# Editing a minibinder against a GFA family protein

The target was a GFA family protein from Alphaproteobacteria.

Target sequence: MTEKSGQCLCGAVKFTATLKNGDVGVCHCSTCRRGTAGSYFAIDCGDTLKFENEAALGVYNSSDWAERGFCKSCGSPIFWRTKDRKTNIVSVNAFDDVDALRLDHEVFIDEKPGYYSFSEKTQQMTGAQVFEMFANAQKD

Starting binder sequence: SKNMEELREVAREFKKLLREMKEQFKKRGNKEVVKVLKKLLKRIDEKEAKLTKDSDDDEEMRKKRRKYMNKMRKMMRMILKYYKQ

All structures here were modelled, so every effect on binding is a prediction rather than a measurement.

## Met76Arg and Tyr83Lys

With Met76Arg and Tyr83Lys, the first candidate was a far poorer predicted binder than the starting design, which remained the parent, the best design so far. Binder Met76, in helix 3, had only grazed target Trp65, whereas Tyr83, in the C-terminal tail, had packed against target Cys29, Phe108 and Phe131. Placing a charge in that hydrophobic patch was plausibly costly, but the candidate could not be positioned reliably enough to check.

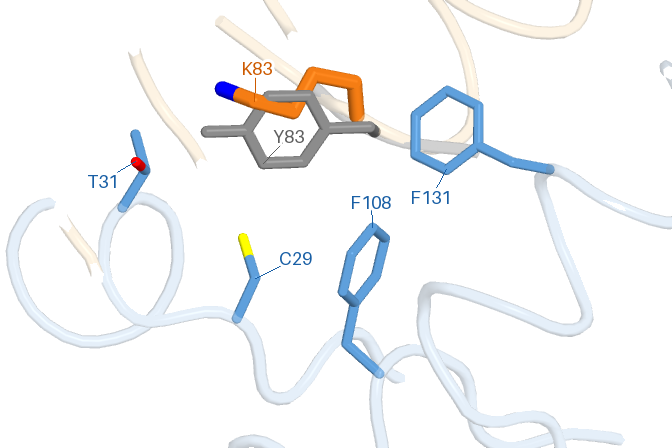
Binder Tyr83Lys near target Cys29, Phe108 and Phe131, with the old side chain gray, the new one orange and target residues blue. Each close-up shows one of several predicted models, with close polar atoms joined by dashes; a bond that most other predictions lack is treated as absent in the text.

## Glu20Ala, Leu40Met and Leu80Pro

The calculation favored Glu20Ala, Leu40Met and Leu80Pro, and all three were carried forward. In helix 1, Ala20 still touched target Trp65 but removed a negative charge from beside target Asp64. In helix 2, Met40 preserved the packing on target Phe134, Ala135 and Gln138 and added a backbone hydrogen bond to Gln138. Pro80, late in helix 3, kept target Trp80 but left Trp65. Relief of repulsion may have helped, although no edit was tested alone.

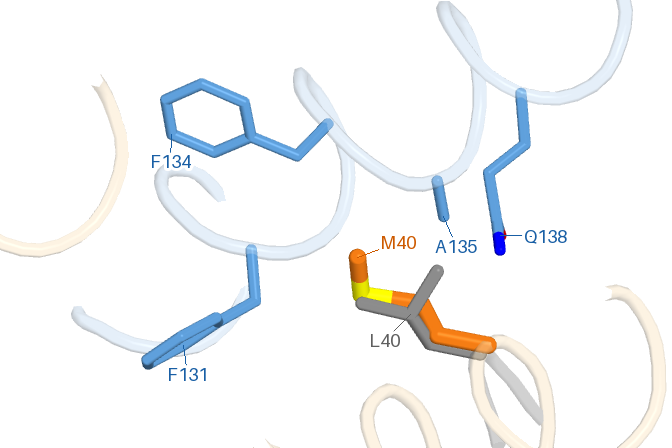
Binder Leu40Met with target Phe134, Ala135 and Gln138.

## Val36Ile and Ile44Val

Val36Ile with Ile44Val, both in helix 2, gave a better predicted binder, which became the parent. Binder Val36 had packed only on target Phe131, while the larger isoleucine also reached Ala128 and Glu132. Position 44 hardly met target Gln138 with either side chain. Fuller packing at 36 was therefore the likelier explanation, despite some hydrogen bonds lost elsewhere.

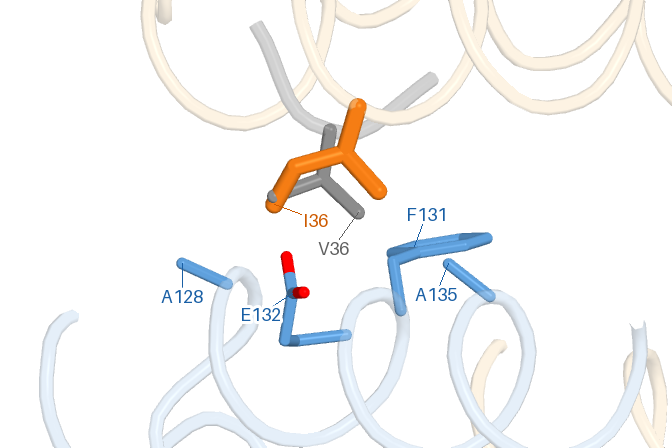
Binder Val36Ile with target Ala128, Phe131 and Glu132.

## Glu32Ala and Val33Ile

Together, Glu32Ala and Val33Ile were predicted to be roughly neutral, and the parent was kept. Early in helix 2, Ala32 gave up the glutamate's contact with target Ala128. Ile33 retained valine's packing on target Ala128 and Phe131 and extended it to Gly127. Either both changes mattered little or their effects cancelled.

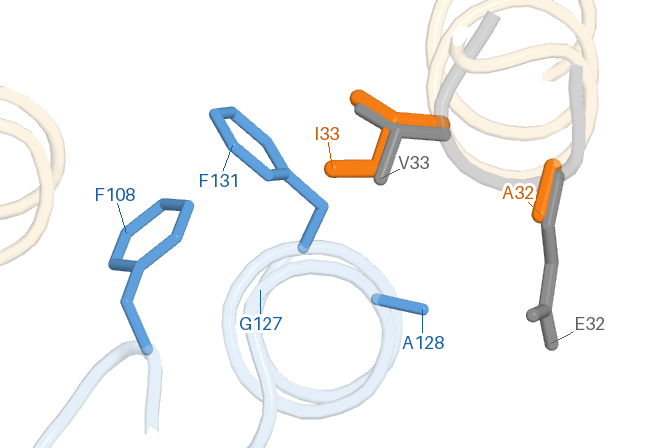
Binder Glu32Ala and Val33Ile near target Gly127, Ala128 and Phe131.

## Val33Met and Lys39Ile

The modelled interaction became much weaker with Val33Met and Lys39Ile, so neither was retained. Binder Met33 reached the same target residues as Ile33 had, but Ile39, further along helix 2, lost lysine's salt bridge to target Glu132 and found no lasting replacement. Binder Glu32 also now lay near Glu132. Trading attraction for repulsion could explain the decline, though the flexible methionine might have contributed.

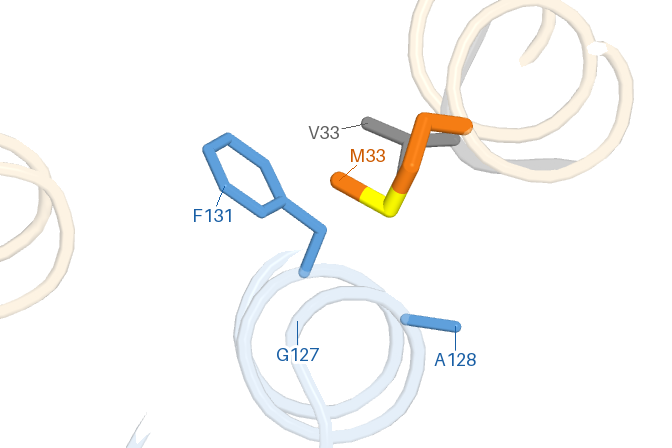
Binder Val33Met with target Gly127, Ala128 and Phe131.

## Arg28Lys, Lys39Arg and Lys84His

Arg28Lys, Lys39Arg and Lys84His left predicted binding about unchanged, and the parent stayed. Lys28, in helix 1, lost a hydrogen bond to target Thr31 but kept the salt bridge to Glu111, and Arg39 kept the one to target Glu132. In the tail, His84 still packed on target Cys32 and Trp80, exchanging Tyr40 and Ile89 for Cys27. Preserving the charge pairs probably helped make these edits tolerable.

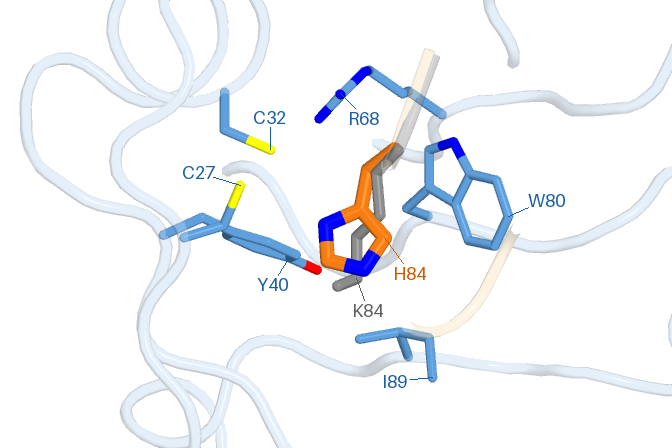
Binder Lys84His among target Cys27, Cys32, Tyr40, Trp80 and Ile89.

## Phe14Leu and Lys84Glu

The candidate carrying Phe14Leu and Lys84Glu was strongly disfavored by the calculation and was dropped. In helix 1, Leu14 lost phenylalanine's marginal contact with target Gln138. Glu84 kept the backbone hydrogen bond to target Arg68 and the packing on Tyr40, Trp80 and Ile89, but no longer reached Cys32. A carboxylate may have suited this largely nonpolar pocket poorly, or the smaller leucine may have loosened the binder's own core.

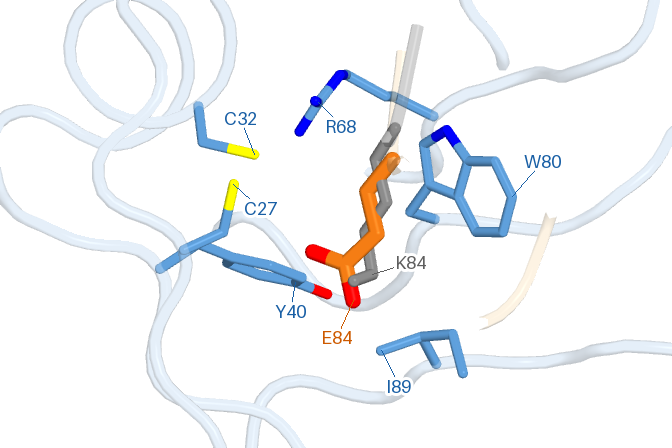
Binder Lys84Glu near target Cys32, Tyr40, Arg68 and Trp80.

## Lys71Asn, Lys81Glu and Tyr82Met

Lys71Asn, Lys81Glu and Tyr82Met, all in helix 3, were predicted to be highly deleterious and were discarded. Asn71 swapped packing on target Asp140 for a hydrogen bond to the backbone of Ala137. Glu81 escaped repulsion from target Lys20 but turned a salt bridge with target Asp44 into a meeting of like charges. Met82 lost tyrosine's reach to target Val107 and Met125. Both the charge reversal and the missing ring were credible causes.

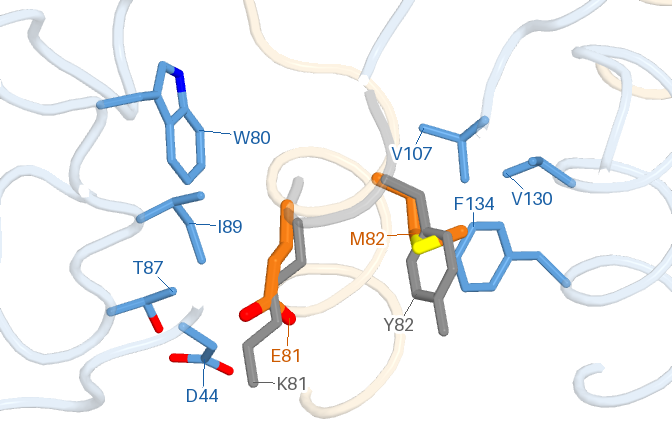
Binder Lys81Glu and Tyr82Met near target Asp44, Thr87, Val107, Val130 and Phe134.

## Phe25Met, Arg43Ile and Tyr82Phe

Combining Phe25Met, Arg43Ile and Tyr82Phe produced a poorer predicted binder, leaving the parent in place. In helix 1, Met25 held target Phe108 but lost Phe131. In helix 2, Ile43 removed a positive charge near target Lys139 but could not hydrogen bond to the backbone of Ala135 as arginine had. Phe82 kept tyrosine's contacts except target Met133. These small losses may have added up.

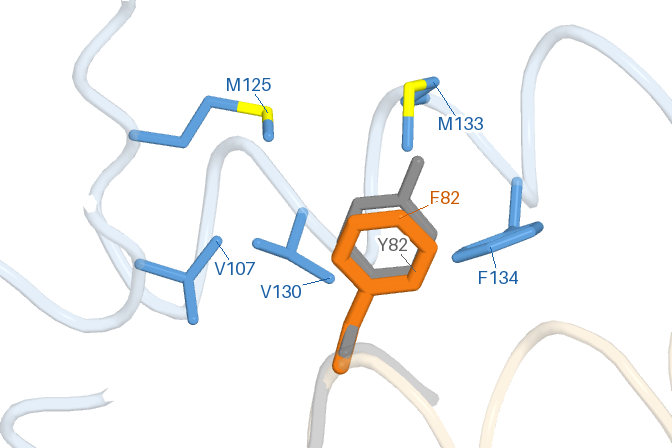
Binder Tyr82Phe among target Val107, Met125, Val130, Met133 and Phe134.

## Val33Gln and Ile36Lys

With Val33Gln and Ile36Lys, the candidate was predicted to bind far worse and was set aside. Both original helix 2 side chains had rested on target Ala128 and Phe131. No dependable binding arrangement emerged, so the new contacts were unknown. Polar groups are costly to bury against such a surface, which may have outweighed any attraction between Lys36 and target Glu132.

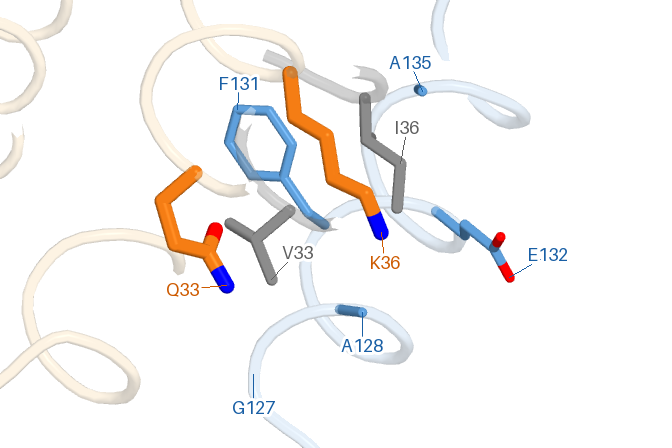
Binder Val33Gln and Ile36Lys near target Ala128, Phe131 and Glu132.

## Ala20Leu, Ile36Phe and Arg43Asn

The calculation heavily disfavored Ala20Leu, Ile36Phe and Arg43Asn, and the parent stood. Again the binder's placement was uncertain. Leucine and phenylalanine added bulk where Ala20 had met target Trp65 and Ile36 had met target Ala128, Phe131 and Glu132, so crowding was possible. Asparagine also shortened a side chain that had reached target Ala135, Gln138 and Lys139.

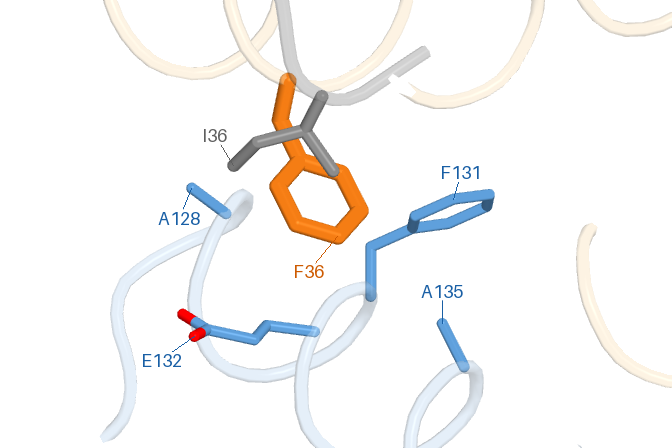
Binder Ile36Phe with target Ala128, Phe131 and Glu132.

## Met21Phe and Leu37Phe

Met21Phe and Leu37Phe greatly weakened the modelled interaction and were not kept. Their own partners were unchanged: target Trp65 and Phe131 for position 21 in helix 1, and Phe131 for position 37 in helix 2. Elsewhere, binder Tyr82 lost target Met125 and Met133, and binder Arg28 lost its hydrogen bond to Thr31. The rigid rings may have shifted the helices, although the contacts did not fully explain so large a decline.

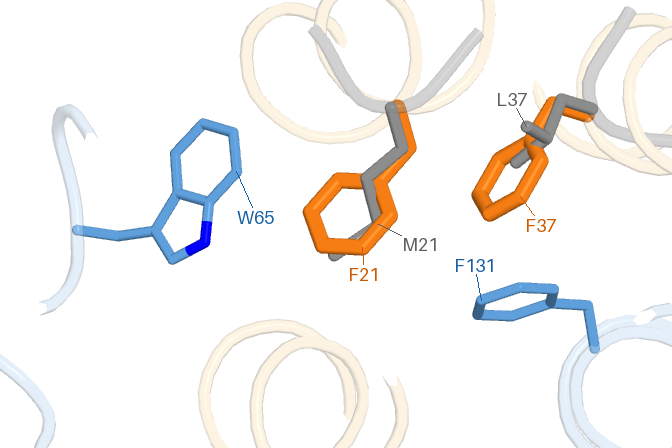
Binder Met21Phe and Leu37Phe with target Trp65 and Phe131.

## Lys84Arg and Gln85Tyr

The tail edits Lys84Arg and Gln85Tyr were predicted to be deleterious, so the parent was retained. Arg84 added a backbone hydrogen bond to target Trp80 but lost packing on Cys32 and Tyr40. Tyr85 gave up glutamine's hydrogen bonds to target Thr31 and Ser62 while making backbone bonds to Ser63 and Trp65. The larger side chains seemed to reseat the tail less favorably.

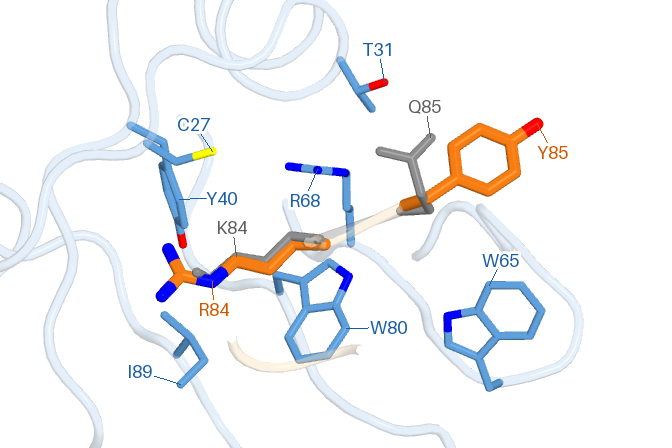
Binder Lys84Arg and Gln85Tyr near target Thr31, Tyr40, Trp65 and Trp80.

## Phe14Tyr and Arg28Lys

With Phe14Tyr and Arg28Lys, the modelled interaction grew stronger, and this candidate became the parent. Binder Tyr14 packed on and hydrogen bonded to target Gln138, which phenylalanine had scarcely reached. Lys28 again kept the salt bridge to target Glu111 while losing Thr31, and binder Arg43 let go of target Ala135 and Gln138. Arg28Lys had appeared earlier in a neutral candidate, which pointed toward the new hydroxyl without isolating it.

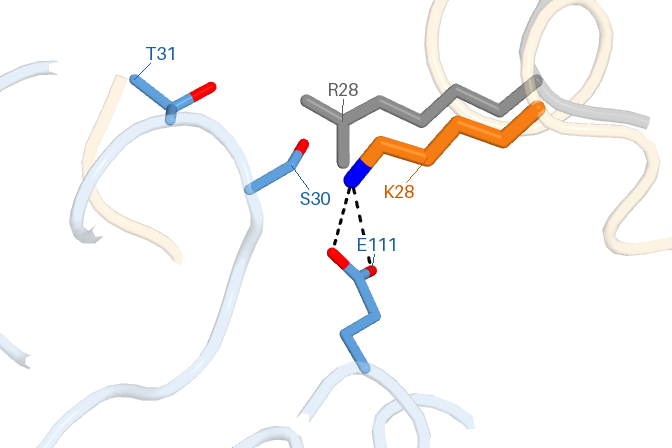
Binder Arg28Lys with target Ser30, Thr31 and Glu111.

## Phe25Ile and Leu37His

Phe25Ile with Leu37His made a much poorer predicted binder, and both were rejected. Binder Ile25 held target Phe131 but lost Phe108, the reverse of Met25 earlier, suggesting that a ring was needed to span both. His37 still touched Phe131, now with a more polar group. Binder Met21 also lost Phe131, and Lys28 lost its salt bridge to target Glu111, so the disturbance spread along helix 1.

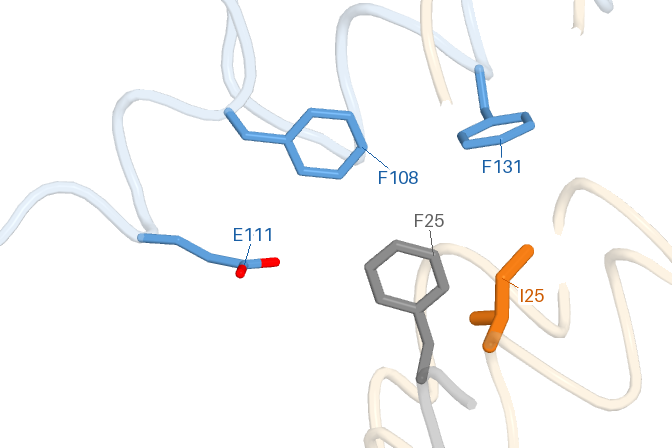
Binder Phe25Ile near target Phe108, Glu111 and Phe131.

## Met40His and Lys81His

The candidate with Met40His and Lys81His was predicted to bind much worse and did not replace the parent. Binder His40 lost methionine's packing on target Phe134 and its backbone hydrogen bond to Gln138. His81, shorter than lysine and usually uncharged, touched target Asp44 without a salt bridge. Binder Tyr14 also lost its hydrogen bond to Gln138. Any of these losses could have contributed.

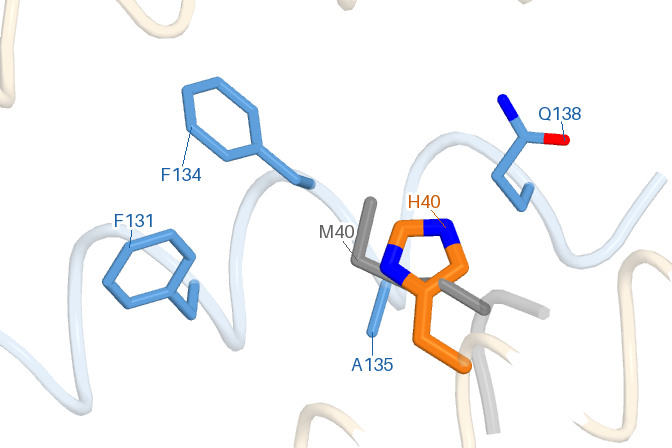
Binder Met40His with target Phe134, Ala135 and Gln138.

## The final design

The best design carried Phe14Tyr, Glu20Ala, Arg28Lys, Val36Ile, Leu40Met, Ile44Val and Leu80Pro. It was predicted to bind far better than the starting design, and its interface was modelled with confidence.

Final binder sequence: SKNMEELREVAREYKKLLRAMKEQFKKKGNKEVVKILKKMLKRVDEKEAKLTKDSDDDEEMRKKRRKYMNKMRKMMRMIPKYYKQ

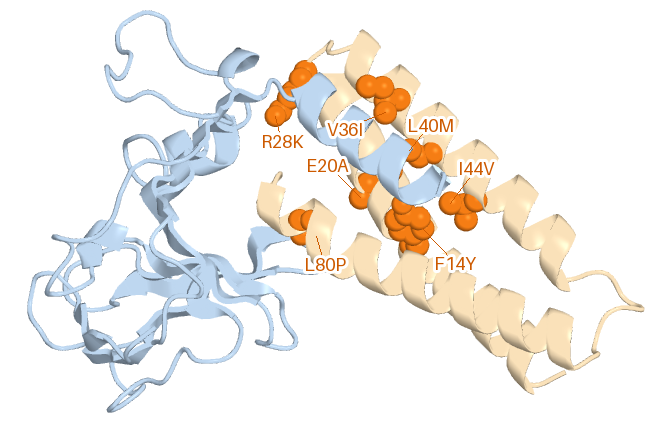
The final complex, with the target pale blue, the binder pale orange and side chains that differ from the start as orange spheres.

## What this target wants from a binder

Because edits always came in groups, these preferences were inferred from combinations. Above all, the predictions favored closely fitted hydrophobic coverage of target Phe108, Phe131 and Phe134. The binder supplied aromatic rings at 25, 82 and 83, medium-sized aliphatic residues at 33, 36 and 37, and methionines at 21 and 40.

Around that core, the predictions favored positive binder residues at 28, 39 and 81, paired with target Glu111, Glu132 and Asp44, respectively. They also favored a small, uncharged residue at 20 beside target Asp64 and Trp65, and a tyrosine at 14 that could hydrogen bond to target Gln138. In the tail, lysine at 84, with histidine apparently tolerated, packed against target Cys32 and Trp80, while Gln85 hydrogen bonded to target Thr31 and Ser62.

The changes to avoid, judging by the disfavored candidates, were polar or charged replacements against the hydrophobic patch, extra bulk at binder positions 20, 21, 36, 37, 84 or 85, an acid at 81 or 84, and the loss of an aromatic ring or a salt bridge.